# A helical minibinder against a putative pyridoxamine 5'-phosphate oxidase domain

The starting design was a 63-residue minibinder whose three helices gathered around a short helix of its target, a pyridoxamine 5'-phosphate oxidase putative domain-containing protein from Propionibacteriaceae. All structures and binding effects described here were computed rather than measured.

Target sequence: MRLADADRVNVTTFDAAGQGTTSTNFVVGMDEDRIGLWTTESGPWTQRLSLSAVVSLHAATPSGKDLREEPVLEGKAVLVTEGEEYEAVRAATEAKYGLAMKVAQVADWAWELGGKGTPDGVVVISIVG

Starting design: SAKEAYRKIYLEERAELKAKGMNNEEVRAELAREMKPYVENDGEMKRAFEAFQKVMLEVDAED

In silico complex, binder last:
Amino acid sequence: MRLADADRVNVTTFDAAGQGTTSTNFVVGMDEDRIGLWTTESGPWTQRLSLSAVVSLHAATPSGKDLREEPVLEGKAVLVTEGEEYEAVRAATEAKYGLAMKVAQVADWAWELGGKGTPDGVVVISIVG
Amino acid sequence: SAKEAYRKIYLEERAELKAKGMNNEEVRAELAREMKPYVENDGEMKRAFEAFQKVMLEVDAED
């Protein structure tokens, strides 16, 4: 299956020592070789991607379990917090995930006003293979 | 405000489900069922949905 068609994607980022941190993410297609992930954690993503833009990708269930029949893929990721790609991925995520995205979006906005969260963002991933 | 945004979301969802013949209690149960896979392994989503559920109850109490 295409990653864009999965319920979730497990994305692993790597630190300088090569240790991985895996997150379970909403996923939408951007074009044939790119996916977009909406996140409420733009700060942590920015920090992790500054160490390495190379990520591992694995299609997952809504509960975050890897789909073992699907391959682990490699990608290159960049975080954006504004602009056409940001708006497109946010809109596509709302269309795909409905109430869950709407609930998360309002909660993220409330946390930013409360001073502990980071703004939302979009991770654009070019799939290498 | 966050509460006002959640009220707008709930009123829209409730109107759709009421058009299918659900009462307020059935609406809340259906939205909880829909959210279950998102909240059961995600503490942030769970907290967000709990805030949304409080708003659902407040709105329904105004009926």
């Amino acid at each position: 299956m295409r990653l864009a068609d999965a319920d979730r994607v497990n994305v692993t980022t790597f630190d300088a020592a090569g240790q991985g941190t895996t997150s379970t993410n909403f996923v939408v297609g951007m074009d044939e070789d790119r996916i977009g992930l909406w996140t409420t954690e733009s700060g942590p993503w920015t920090q992790r991607l500054s160490l390495s833009a190379v990520v591992s990708l694995h299609a997952a269930t809504p509960s975050g379990k890897d789909l073992r029949e699907e391959p682990v893929l490699e990608g290159k990721a960049v975080l954006v917090t504004e602009g056409e790609e940001y708006e497109a991925v946010r809109a596509a995520t709302e269309a795909k995930y409905g109430l869950a995205m709407k609930v998360a979006q309002v909660a993220d906005w409330a946390w930013e006003l409360g001073g502990k969260g980071t703004p939302d963002g979009v991770v654009v991933i070019s799939i290498v293979g | 405000s966050a509460k006002e945004a959640y009220r707008k979301i709930y009123l829209e969802e409730r109107a759709e489900l009421k058009a299918k013949g659900m009462n307020n209690e059935e609406v809340r149960a259906e939205l909880a069922r829909e959210m279950k896979p998102y909240v059961e392994n995600d503490g942030e989503m769970k907290r967000a949905f709990e805030a949304f559920q409080k708003v659902m109850l407040e709105v329904d109490a105004e009926d």

Binder helix 1 set Y6 against target V103 and V106, and I9 and E13 against target K102. From helix 2, L31, M35 and Y38 covered the area around target L99 and A100. Helix 3 added M45 and F52 to this largely nonpolar surface. Each mutant was made from, and compared with, the best design so far, called the incumbent. All edits refer to the binder.

## The flank at target K102 and V106

The first mutant, E13G/F49H, replaced a glutamate that formed a salt bridge with target K102 and a phenylalanine that grazed target V103. Its predicted interaction lost strength against the incumbent. No reliable pose emerged. Glycine may have cost both a contact and helix stability, although the histidine could share the blame.

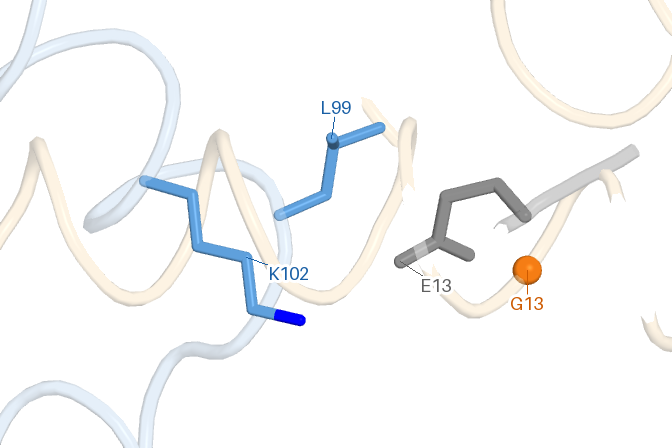
E13G near target L99 and K102, overlaid on the earlier pose, with the old side chain gray, the new residue orange and the target blue. These views use one predicted model apiece and draw its polar contacts as dashes; the text follows the consensus of the predictions, so the two can differ.

E13I/N41S changed the same glutamate, along with a loop asparagine that brushed target S63. The computed outcome was a less stable complex. The binder again could not be placed with confidence. Isoleucine, branched and uncharged, may have been a poor substitute for the flexible glutamate.

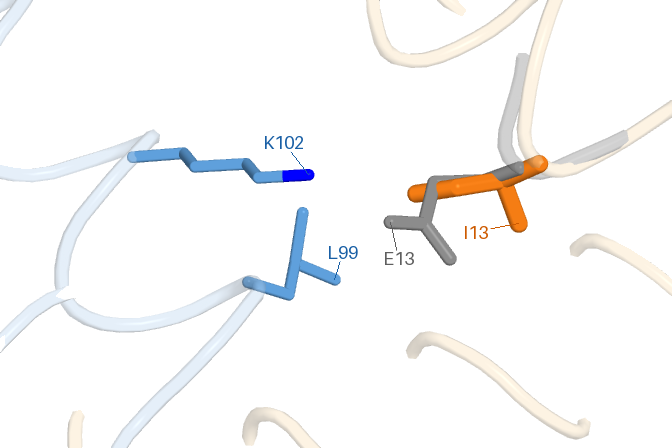
E13I beside target L99 and K102, overlaid on the earlier pose.

Y6L/A48V replaced a tyrosine that hydrogen-bonded to the backbone of target V103 and A107, and an alanine that scarcely reached those residues. The prediction read as probably no real difference in affinity, and the incumbent stayed. Binder L6 kept only the contact with target V106, while the new valine rested on target V103 and A107. A gain at one position may have offset a loss at the other.

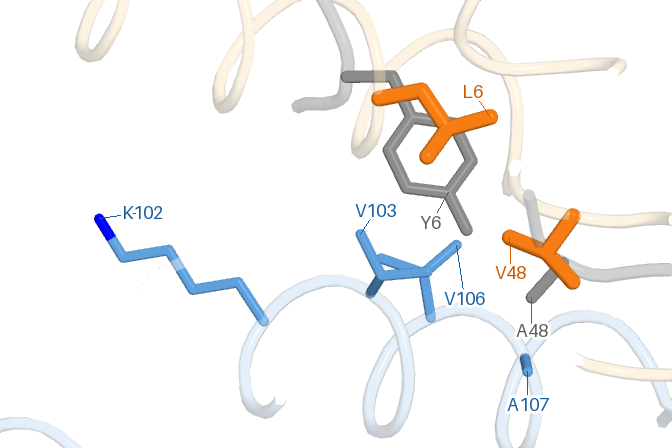
Y6L/A48V with target K102, V103, V106 and A107.

S1A/I9M altered the terminal serine, which skimmed target W109, and the isoleucine lying against target K102. The result was a predicted worse binder. Without a dependable pose, the contacts offered no explanation.

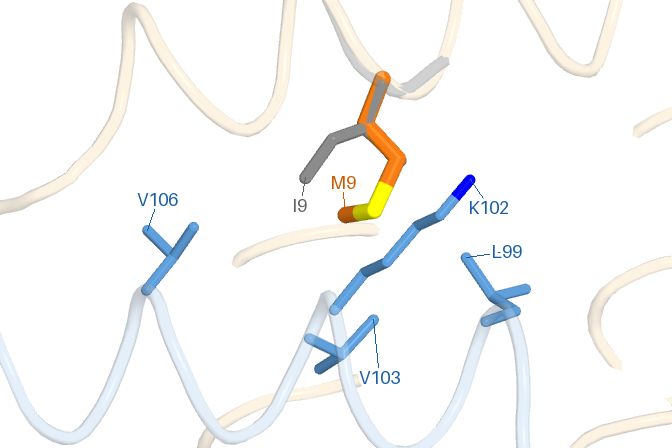
I9M among target L99, K102, V103 and V106, overlaid on the earlier pose.

## The surface around target A100

In L11R/M35F, the old leucine had no stable partner on the target, whereas the methionine lay across target L99, A100 and V103. The predicted effect was weaker binding. The pose was uncertain, but a rigid ring may have fitted this surface less readily than a pliable methionine.

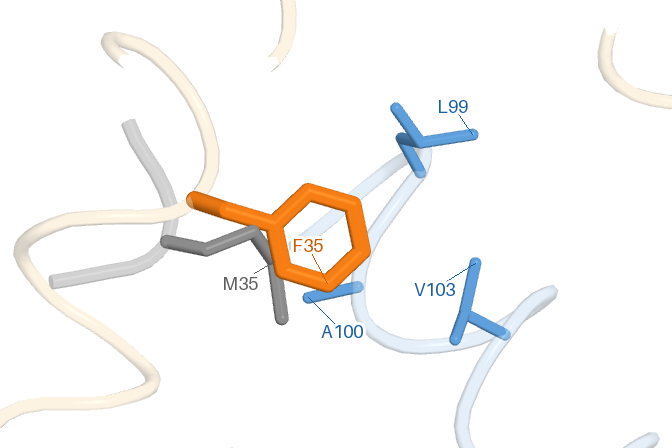
M35F with target L99, A100 and V103.

Y38R/A48G removed the ring that met target R8, Y97 and A100, and the methyl group near target V103 and A107. With these edits present, the binder's hold was expected to loosen greatly. No convincing placement was found. Repulsion from target R8, lost aromatic packing and a glycine within helix 3 were all plausible causes.

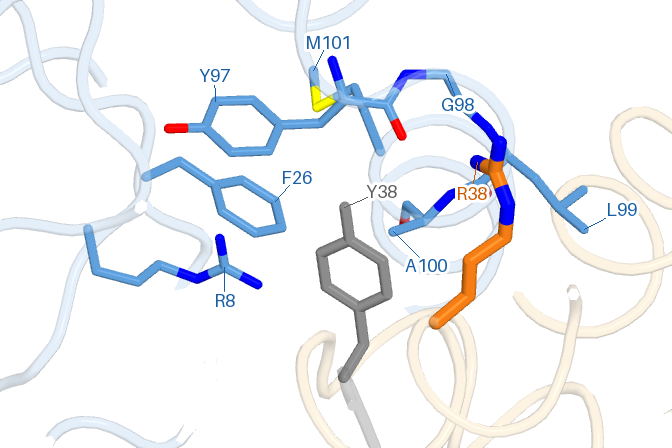
Y38R with target R8, F26, Y97 and A100 among its neighbours, overlaid on the earlier pose.

## Helix 3 and the rim near target D108

E44R/A48R changed a glutamate resting on target W111 and the alanine at the edge of target V103 and A107. The modelled interaction gained strength, and this mutant became the incumbent. Binder R44 formed salt bridges with target E41, D108 and E112, and binder R48 also paired with target D108. Positive charge apparently suited this acidic rim, though neither edit was tested alone.

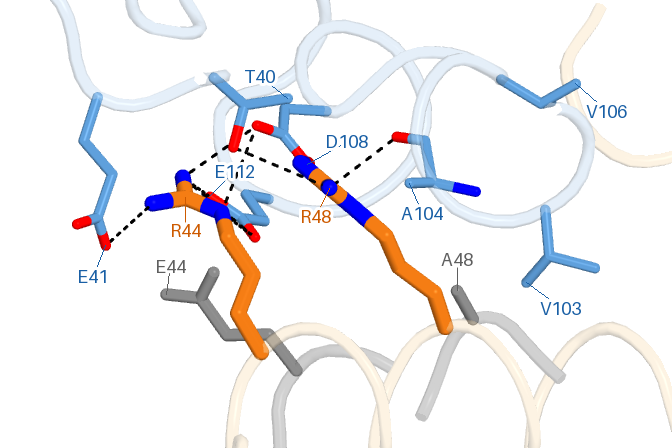
E44R/A48R with nearby target residues, including E41, D108 and E112.

P37F/R44H replaced a proline that now touched target P62 and the arginine bridging target E41, D108 and E112. The predicted outcome was a destabilized complex. Phenylalanine still met target P62, but histidine made no lasting contact. Either the lost bridges or the bulkier residue at binder position 37 could have been responsible.

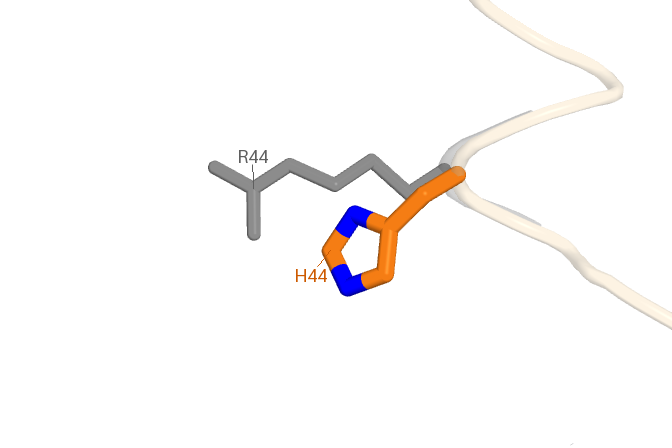
R44H, with the old binder overlaid on the new pose and no target residue near enough to draw.

E13N/M45R edited the glutamate, by now touching target L99 as well as K102, and a methionine seated on target A104. The calculation pointed to a probable large loss in affinity. It gave no trustworthy pose. Placing a charge against a nonpolar surface may have been costly, compounded by the shorter side chain at binder position 13.

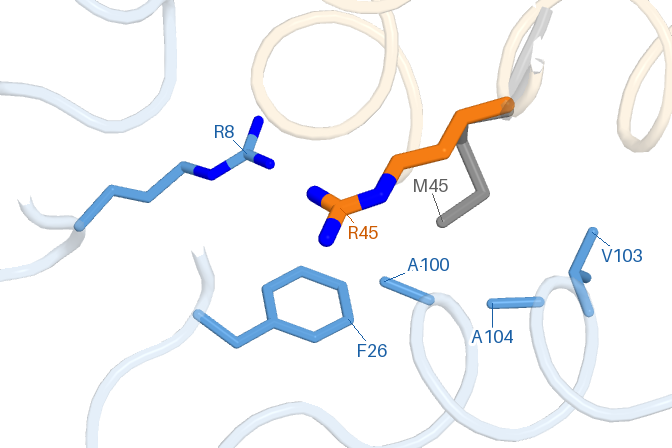
M45R near target R8, F26, A100, V103 and A104, overlaid on the earlier pose.

A2S/R44N exchanged an alanine then lying on target W111 and the arginine paired with the acidic rim. This was a predicted better binder, and both edits were carried forward. Binder S2 only brushed target V106 and A107, and binder N44 just reached target T40, but binder R48 gained a hydrogen bond to the backbone of target V106. The salt bridges from position 44 were thus dispensable, perhaps because the remaining arginine settled more favorably.

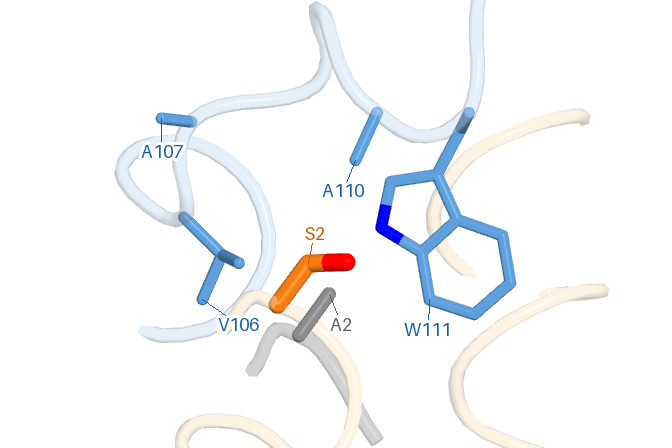
A2S with target V106, A107, A110 and W111.

## Helix 2, from target L99 to P62

L31V/E34I changed two neighbours of target L99, a leucine packed against it and a glutamate that hardly reached it. The expected effect was stronger binding, and the mutant took over as incumbent. Both new residues met target L99 much as before, so local contacts did not explain the gain. Elsewhere, binder N41 acquired a hydrogen bond to the backbone of target S63, and binder E13 lost its salt bridge to target K102, suggesting a small shift in seating.

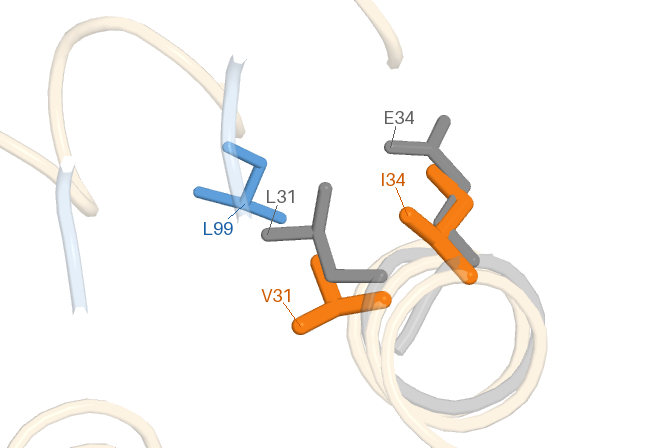
L31V/E34I beside target L99.

P37I/A51T replaced the proline on target P62 and an alanine with no regular target contact. With this pair in place, the modelled hold loosened sharply. Isoleucine only grazed target P62, binder Y38 lost that contact, and binder E40 and N41 parted from target S63. Proline may have shaped the end of helix 2 to fit this loop, which would also account for the earlier result with phenylalanine.

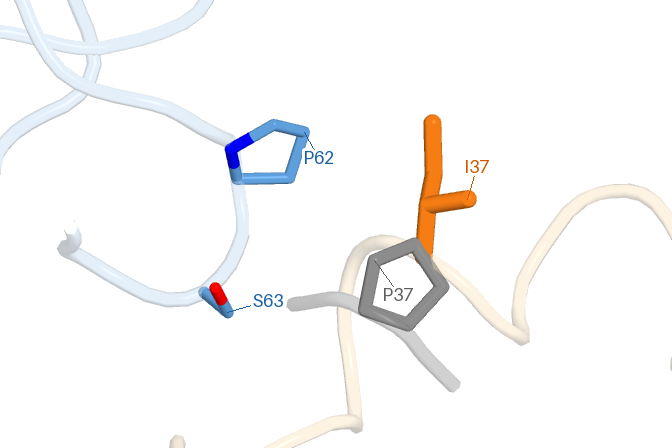
P37I with target P62 and S63.

## Along the target from L99 to V106

Y38I/R48Y removed a tyrosine nestled among target R8, F26, P62, Y97 and A100, and an arginine hydrogen-bonded to the backbone of target A104 and V106. The predicted interaction lost much of its strength, and no pose could be trusted. Isoleucine probably could not fill the ring's space, nor tyrosine reproduce arginine's hydrogen bonds, but their effects could not be separated.

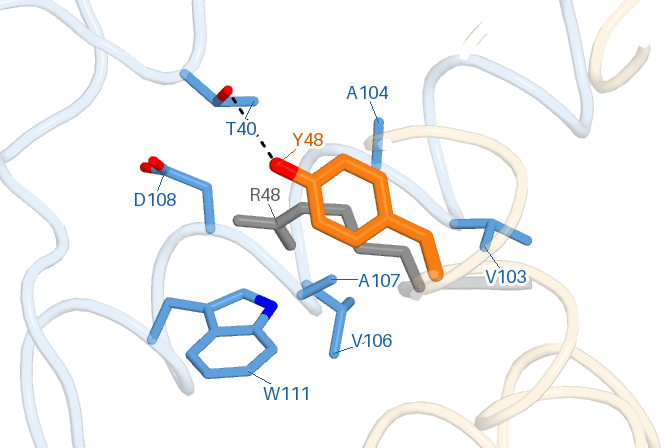
R48Y with surrounding target residues, including A104, V106 and D108.

A5I/F49N altered an alanine against target V106 and the phenylalanine at the fringe of target V103. The outcome, as computed, was a less stable complex. Isoleucine kept the alanine's contact and binder I34 settled onto target L99, while asparagine found no steady partner. Losing the phenylalanine may have weakened the binder's own core, although the contacts did not establish a cause.

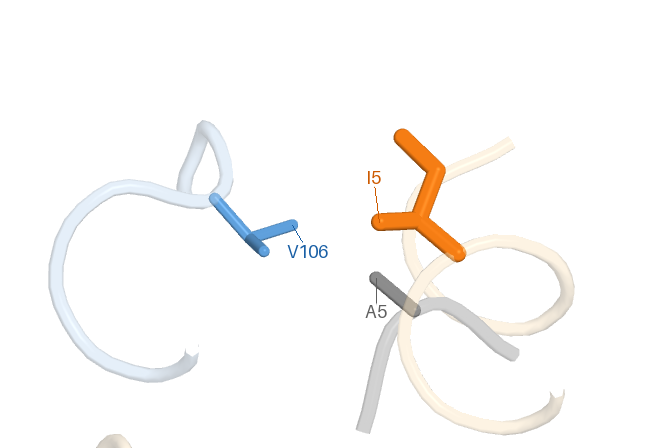
A5I beside target V106.

V31W/A51W put tryptophans in place of the valine on target L99 and an alanine that did not engage the target. The prediction read as a probable steep fall in affinity. Binder W31 still met target L99, binder M45 and F49 gained target V103, and the salt bridge to target K102 returned. However, binder E13 left target L99, and binder P37 and Y38 left target P62. The added bulk may have tilted the binder away from that loop.

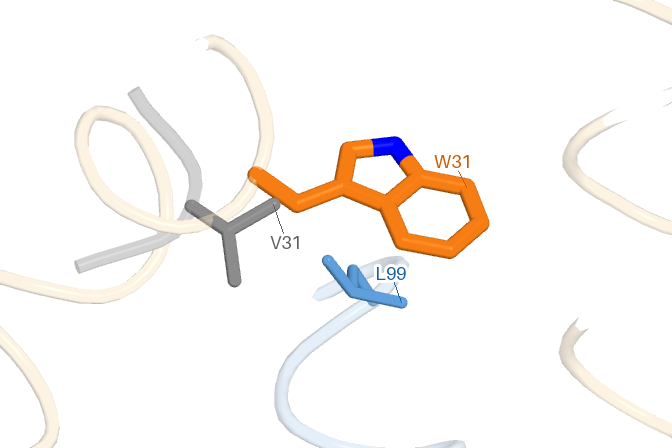
V31W beside target L99.

Y6L/N44E replaced the tyrosine hydrogen-bonded to the backbone of target V103 and the asparagine by now hydrogen-bonded to target T40. Given these edits, the hold was predicted to loosen. Leucine touched only target V106, and glutamate had no stable contact. Binder R48 gave up its bond to target V106 and leaned on target T40. Lost hydrogen bonds and a negative charge near the acidic rim were the likely costs.

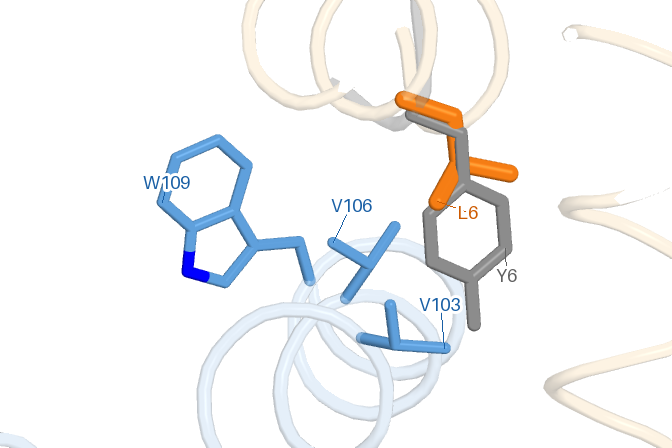
Y6L with target V103, V106 and W109.

## The interface as a whole

The best design was the incumbent established by L31V/E34I. It carried A2S/L31V/E34I/E44N/A48R relative to the start and was predicted to bind far better, with a confidently modelled interface.

Final design: SSKEAYRKIYLEERAELKAKGMNNEEVRAEVARIMKPYVENDGNMKRRFEAFQKVMLEVDAED

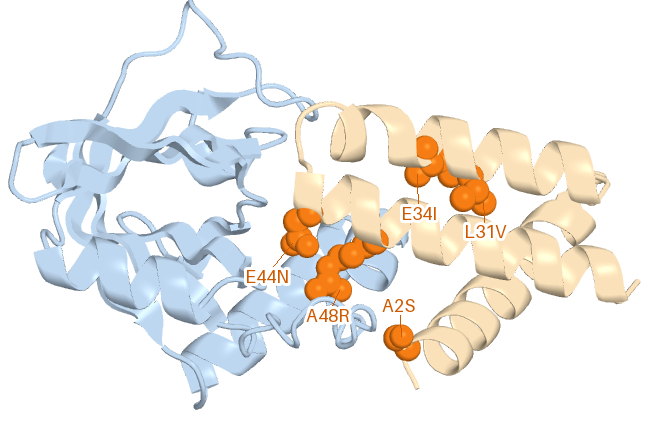
The final complex, with the target pale blue, the binder pale orange and side chains that differ from the start as orange spheres.

The predictions favored moderately sized nonpolar side chains over target L99, A100, V103 and A104, supplied by binder V31, M35, M45 and F52. At one border, they favored proline at binder position 37 against target P62, followed by a tyrosine reaching target R8, F26 and Y97. At the other, they favored hydrogen-bond donors, with binder Y6 and R48 addressing the target's backbone and a neutral N44 meeting target T40. Glutamate remained the preferred residue at binder position 13, even without its salt bridge.

The predictions disfavored glycine in the binder's helices, paired tryptophans at positions 31 and 51, arginine at 38 or 45, polar replacements for F49, and a return to negative charge at 44. Because edits came in pairs, each single-position preference remained an inference. Overall, the favored designs covered the target's nonpolar helix while staying seated on its P62 and S63 loop, which appeared to matter more than preserving any particular salt bridge.